User: An aspartate sits on a helix of my target, an MmcQ/YjbR family DNA-binding protein from Oscillospiraceae, beside a patch of leucines. What suits this site in a nanobody?

Target: MDFRSPDRDAVLNHAEEAFGDQPEYLWMKFPRDAVLRHRDNAKWYALVLEVPRCKVGLEGEGMVDILDVKCDPILIGSLLHERGFRPAYHMNKANWITILLDGSLPEDQVFDLLHLSFELTRKKR

Starting nanobody: QVQLVESGGGLVQAGGSLRLSCAASGSSFSSFIIGWYRQAPGKQRELVAAIFSNDRTAYADSVKGRFTLSRDNAKNTVYLQMNSLKPEDTAVYYCNVLRGLGYWGQGTQVTVSS

Structure prediction before any mutation:
Amino acid sequence: MDFRSPDRDAVLNHAEEAFGDQPEYLWMKFPRDAVLRHRDNAKWYALVLEVPRCKVGLEGEGMVDILDVKCDPILIGSLLHERGFRPAYHMNKANWITILLDGSLPEDQVFDLLHLSFELTRKKR
Amino acid sequence: QVQLVESGGGLVQAGGSLRLSCAASGSSFSSFIIGWYRQAPGKQRELVAAIFSNDRTAYADSVKGRFTLSRDNAKNTVYLQMNSLKPEDTAVYYCNVLRGLGYWGQGTQVTVSS
């Protein structure tokens, strides 16, 4: 492949570098499931989850890491045609999209969508 | 830092065409998602079209089939070709990188008369 693809650690490290946010682990039963939220309004802008492959329409046994982000509906419609995107897991499907962290997507695209979600959820100033 | 400058706006009759340009200076933008937004008087800025690093495009329903995004990486420029313009397309048009949201240029005015 001619591109780097981020794993969960790369996403979480980027959020720390870009936004200064640390992940929050809100579920004792799911200790690897992380939330990124704004410190000033507490709105979630990303979830980094470990989910069964079948829950995101993948074949095979086992788990896959995903990133949920808020996204403009017009972008969601286009993105769902690409390998590596799925209808939002857990979150509202009209305004959120699931990104597979399985090596299928370039790092810059994933980070751009993370930044979009951060901006869509920030407190208006 | 990427600086983007919009140009190409103007006054046009309904049914006409305009081509907007979004030129970057400094750093290359070929790896970023570029969005075109518009803001009509009294309305919030809305995303109307985006081009991804792999040149895939997305469009708002209100402009599909009429607007076309393209990118010329050699010129560090993104173009929005607007055809079959309607009075409802009247707005100030802005381009931005998704990673650079929070700062907006002056935009370029598009006015479509009936």

Reply: That aspartate is the target's D112, numbering each chain sequentially rather than by an antibody scheme. All structures and binding effects here are computed, so treat them as plausible estimates, not measurements. Each candidate is built on the best design so far, the template, and compared with it.

User: What about F to Y at binder position 32, with F to L at 52?

Reply: In CDR1, F32 grazes target D112; in CDR2, F52 rests on target L75 and L79. The candidate comes out level in the prediction. L52 keeps only L79, but binder A50 picks up L75, perhaps compensating.

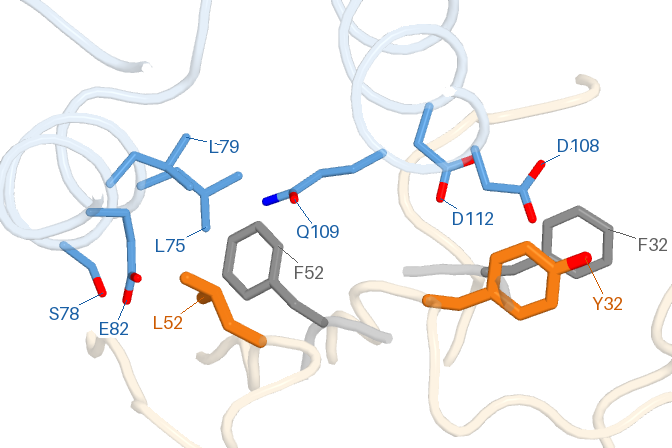
F to L at 52 and F to Y at 32 near target L75, L79 and D112, with old side chains gray, new ones orange and target residues blue. Dashes in these pictures mark polar contacts in a single prediction; a bond that most other predictions lack is treated as absent in the text.

User: S to K at 31, with Y to V at 59?

Reply: S31 hydrogen-bonds to target D108, and Y59 in CDR2 brushes target I74. The prediction hardly changes. K31 forms a salt bridge with D108, apparently an even trade, while V59 stays peripheral.

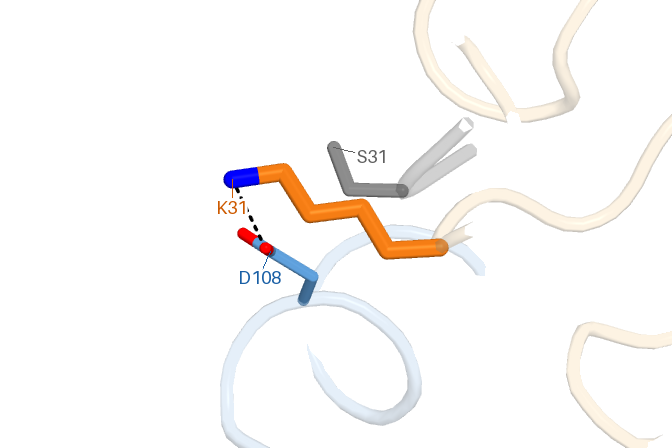
S to K at 31, beside target D108.

User: F to Y at 32 alone?

Reply: F32 has only its faint contact with target D112. This candidate comes out behind in the prediction. Y32 finds no steady partner, the nanobody shifts, and its S31 and I33 lose their hydrogen bonds to target D108 and D112. The earlier L52 may have offset tyrosine's cost.

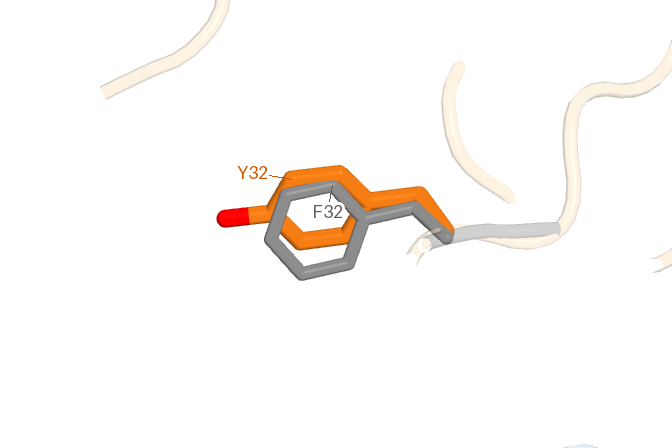
F to Y at 32, with the old binder laid onto the new pose.

User: F to H at 32?

Reply: Again the phenylalanine skimming target D112 is replaced. Histidine comes out far ahead in the prediction and enters the template. It lies against target D108 and D112 and hydrogen-bonds to the latter. A compact ring with a hydrogen-bond donor probably suits this acidic spot, whereas phenylalanine has no donor and tyrosine's sits farther out.

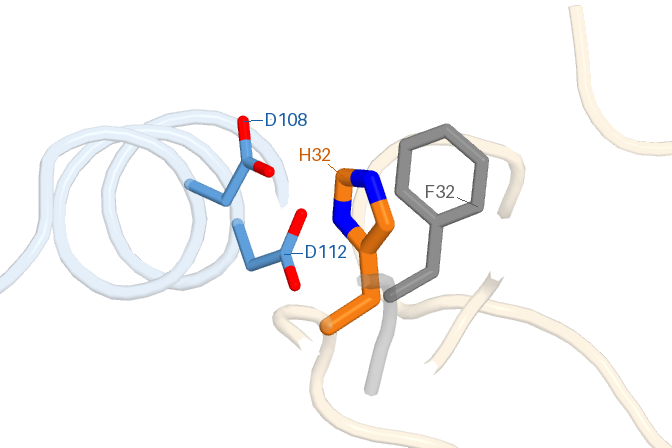
F to H at 32, beside target D108 and D112.

User: In CDR3, L to P at 98, with G to N at 102?

Reply: L98 rests on target D112 and L116, while G102 just reaches target E119. The pair comes out ahead in the prediction and becomes the template. P98 keeps both partners, and N102 grazes target E119 and R122. Binder T57 gains a backbone hydrogen bond to target S78, and binder A58 settles onto target I74 and L75. Proline may stiffen the loop and help seat the nanobody, though neither substitution can be credited alone.

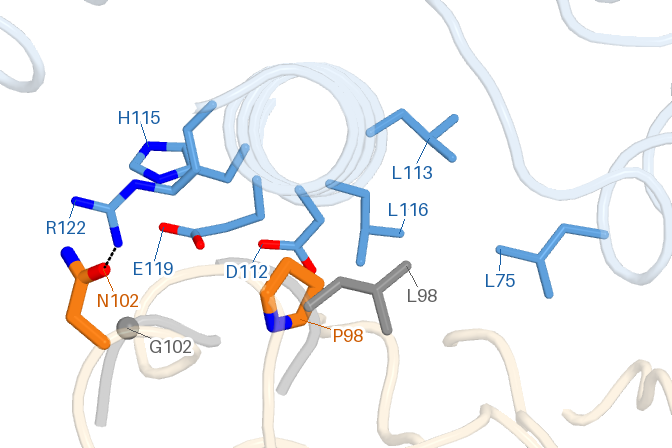
L to P at 98 and G to N at 102, near target D112, L116, E119 and R122.

User: A to Y at 58, with L to H at 101?

Reply: A58 in CDR2 sits on target I74 and L75, and L101 in CDR3 on target E119. The prediction puts this far behind. Y58 hydrogen-bonds to target E82 and Q109, but the nanobody moves, H101 has no lasting contact, and binder S31 and H32 leave target D108. The large ring probably cannot fit the original arrangement.

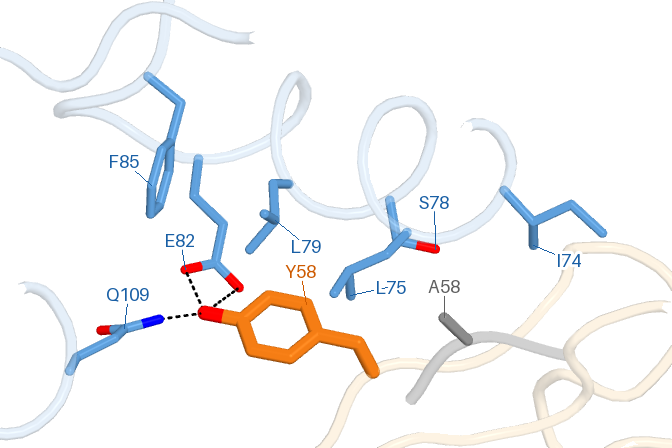
A to Y at 58, among target L75, S78, L79, E82 and Q109.

User: A to R at 50, with N to M at 102?

Reply: A50 in CDR2 scarcely meets target L75, and N102 skims target E119 and R122. This comes out far behind in the prediction. R50 gains a salt bridge to target D72, and M102 leans on R122. However, binder H32, L47 and N54 lose contacts with target D108, L75 and E82, respectively. Accommodating the longer side chains may cost more than it gains.

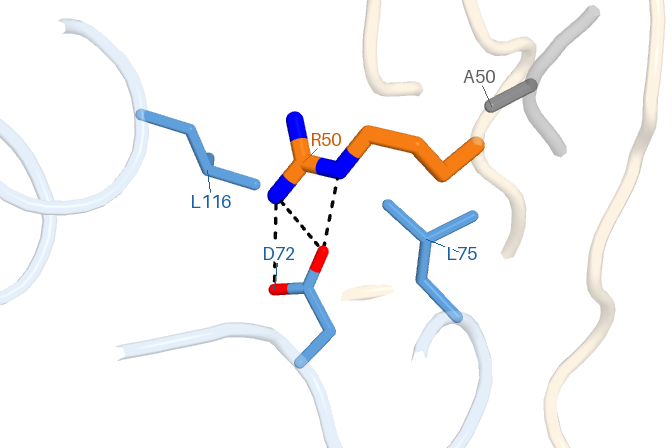
A to R at 50, near target D72, L75 and L116.

User: N to S at 54, with P to T at 98?

Reply: N54 in CDR2 hydrogen-bonds to target E82, and P98 lies against target D112 and L116. In the prediction, the candidate falls far behind. S54 keeps its bond and T98 bonds to the D112 backbone, but the L116 contact goes, as does binder A58's with target L75. Losing proline's shape is a possible cause.

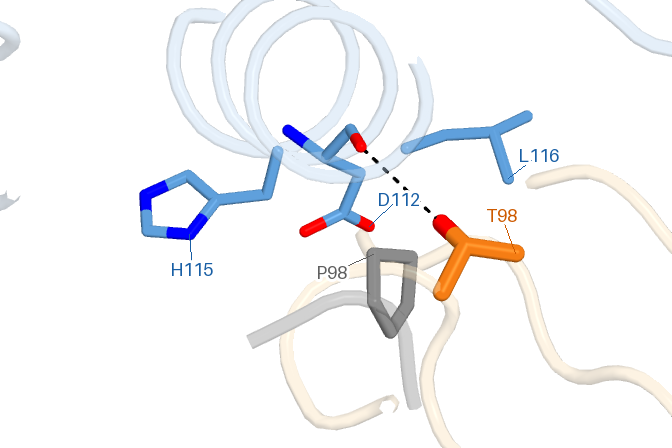
P to T at 98, near target D112, H115 and L116.

User: A to E at 58?

Reply: Alanine's methyl touches target I74 and L75. Glutamate comes out far behind in the prediction. It leaves both to hydrogen-bond with target S78, which loses its bond to the binder's T57 backbone. A long, charged side chain seems ill suited to this close, nonpolar spot.

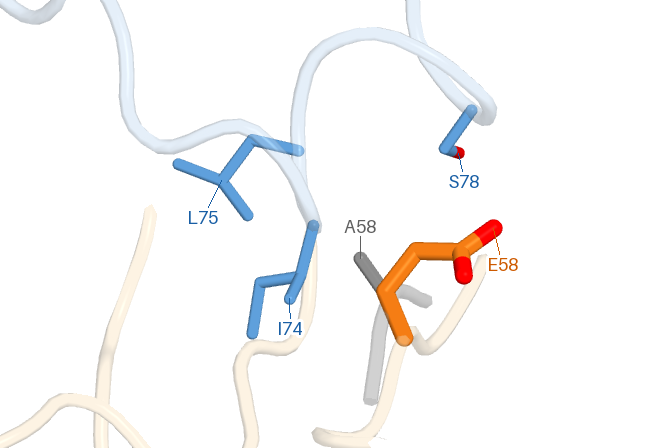
A to E at 58, near target I74, L75 and S78.

User: H to Y at 32, with N to G at 102?

Reply: H32 engages target D108 and D112, while N102 brushes target E119 and R122. The pair lands far behind in the prediction. Y32 merely grazes D112, and G102 grazes E119. Losing histidine's hydrogen bond is the likelier cause, given the earlier single substitutions at 32.

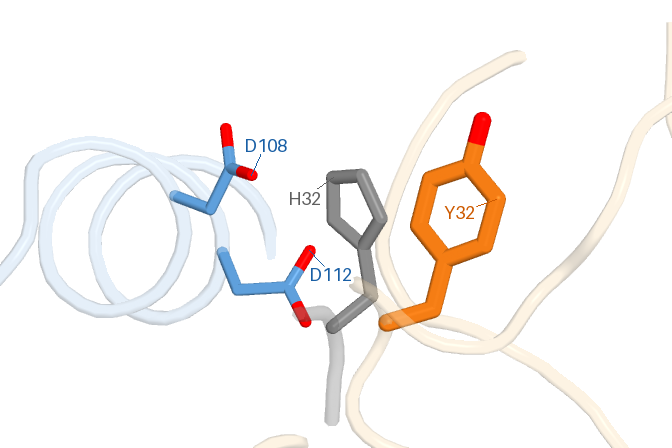
H to Y at 32, beside target D108 and D112.

User: F to W at 52?

Reply: F52 covers target L75 and L79. Tryptophan comes out behind in the prediction. It keeps both leucines and adds target S78, but binder A58 loses target I74, suggesting that the bigger ring nudges CDR2 out of place.

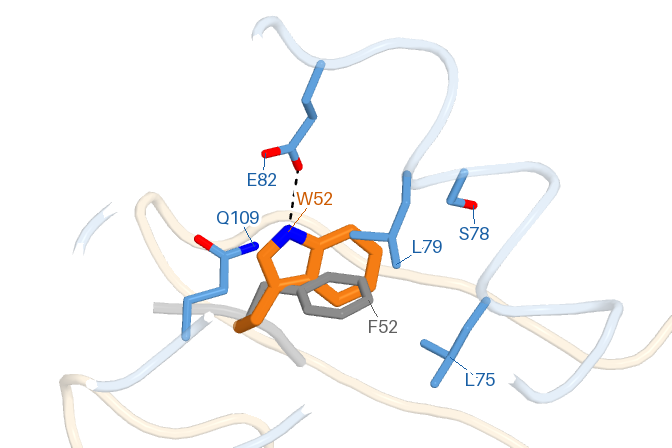
F to W at 52, near target L75, S78 and L79.

User: Y to F at 59?

Reply: Y59 lightly touches target I74. The prediction is about even, so the template stays. F59 makes the same faint contact, and the hydroxyl appears dispensable.

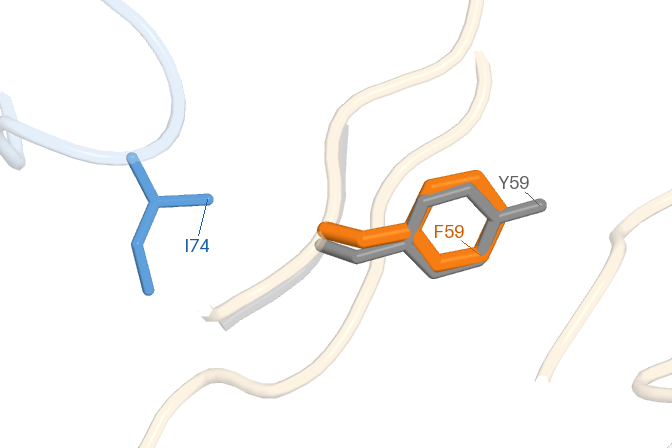
Y to F at 59, beside target I74.

User: N to D at 102?

Reply: N102 hovers by target E119 and R122. This candidate draws level in the prediction. D102 has no steady partner, even with the arginine nearby, so there is probably little at stake in those contacts.

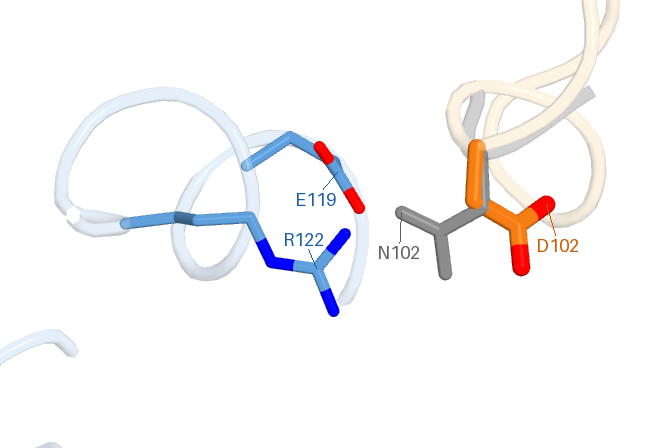
N to D at 102, near target E119 and R122.

User: I to V at 33, with R to H at 99?

Reply: I33 in CDR1 contacts target D112 and L113, bonding to D112 through its backbone. R99 in CDR3 forms salt bridges with target D108 and D112 and rests on target H115. Together the substitutions come out far behind in the prediction. V33 keeps D112 but misses L113, while H99 keeps only H115. Lost packing, lost charge pairing or both could explain it.

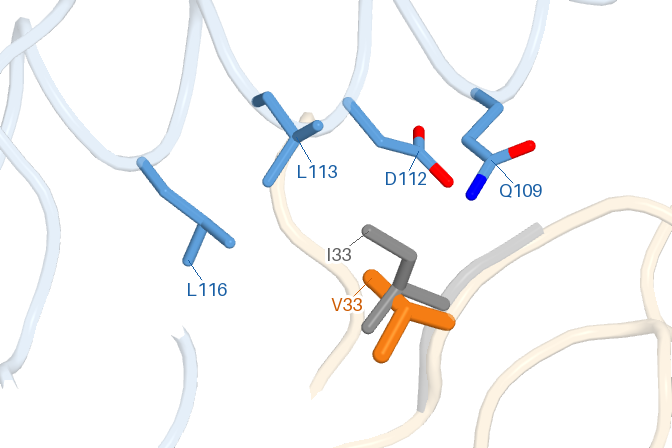
I to V at 33, near target D112 and L113.

User: S to A at 31?

Reply: S31 hydrogen-bonds to target D108. Alanine roughly ties with the template in the prediction. It still touches D108 without the bond, which therefore seems to contribute little.

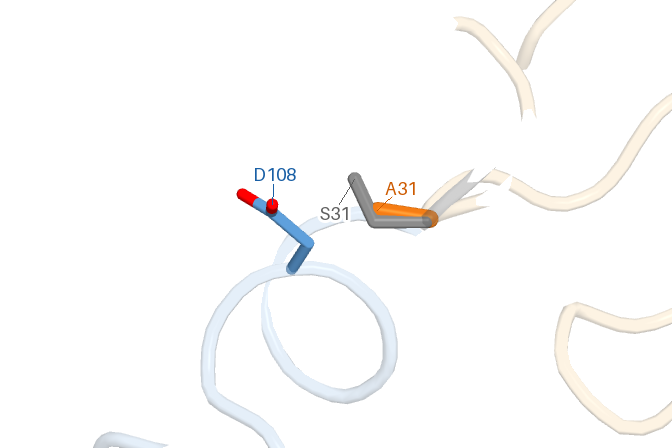
S to A at 31, beside target D108.

User: A to N at 58?

Reply: A58 nestles against target I74 and L75. The prediction leaves asparagine far behind. It hydrogen-bonds to target E82 in a shifted pose, and binder S31 and H32 lose target D108. Its size and polarity probably both disfavor the original seat.

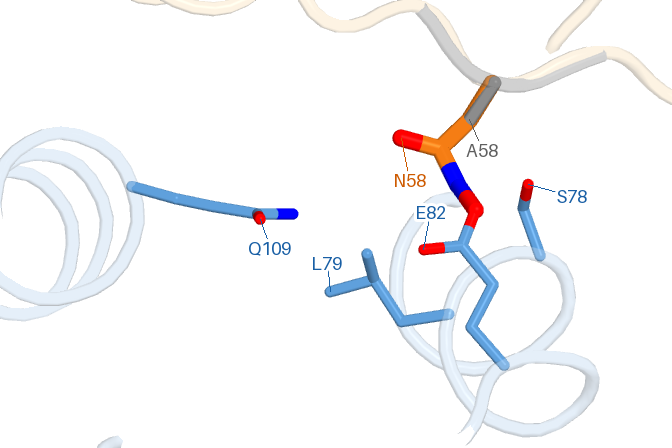
A to N at 58 near target S78, L79, E82 and Q109, with the old binder laid onto the new pose.

User: A to V at 58, with N to L at 102?

Reply: A58 meets target I74 and L75, and N102 skims target E119 and R122. The candidate comes out far behind in the prediction. V58 trades L75 for target S78, and L102 stays marginal. Binder T57 loses its bond to S78, and framework A60 leaves I74. Even valine may be too bulky, though the second substitution prevents a clean test.

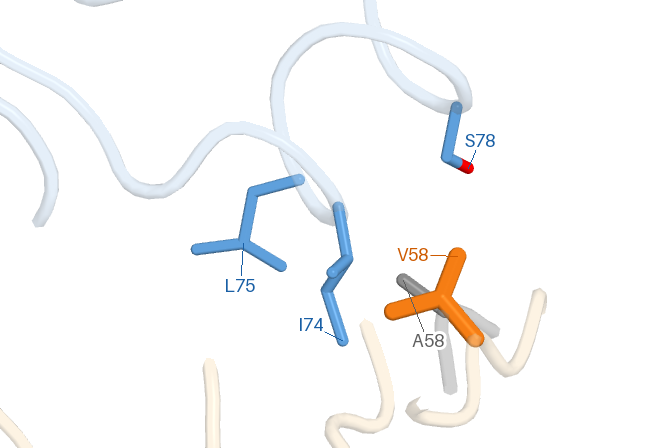
A to V at 58, near target I74, L75 and S78.

User: L to F at 101?

Reply: L101 lies against target E119. The prediction shows no real change, and the template stands. F101 makes no stable contact, suggesting that this edge of the interface matters little.

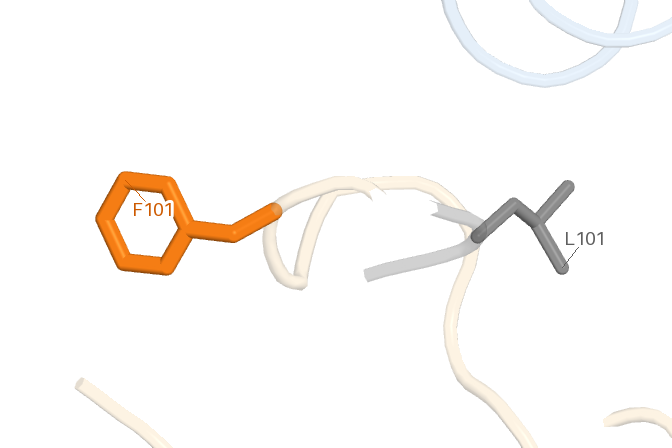
L to F at 101, with the old binder laid onto the new pose.

User: Which design is best overall?

Reply: The template carrying H32, P98 and N102 comes out far ahead of the start in the prediction, with a confidently modelled interface.

Its sequence: QVQLVESGGGLVQAGGSLRLSCAASGSSFSSHIIGWYRQAPGKQRELVAAIFSNDRTAYADSVKGRFTLSRDNAKNTVYLQMNSLKPEDTAVYYCNVPRGLNYWGQGTQVTVSS

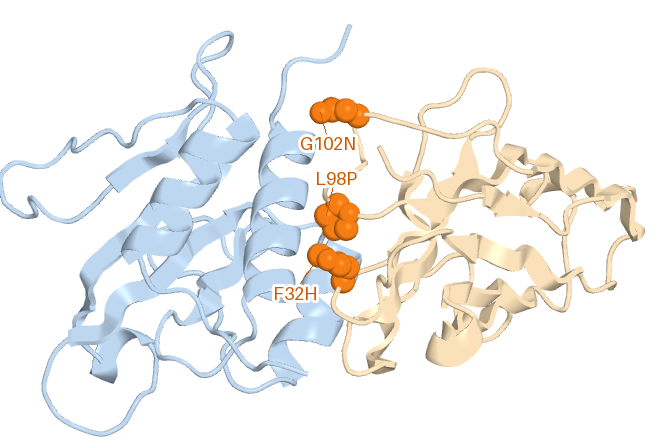
The whole final complex, with the target pale blue, the binder pale orange and side chains that differ from the start as orange spheres.

User: What does this target want from a binder?

Reply: At the target's acidic D108 and D112, the predictions favor a compact hydrogen-bond donor, binder H32, alongside a positive R99 and the backbone bond from I33. Nonpolar I33 and P98 cover target L113 and L116, although positions 33, 98 and 99 are only varied in pairs.

Over target I74, L75 and L79, they favor a close nonpolar fit, with a small alanine at binder position 58 and phenylalanine rather than tryptophan at 52. Binder N54 and R56 supply polar partners for target E82 at the rim.

Binder positions 31, 59, 101 and 102 tolerate some change. The predictions argue against tyrosine at 32, larger side chains at 58 and possibly arginine at 50. An extra hydrogen bond or salt bridge is not expected to help if it unseats the nanobody from either patch.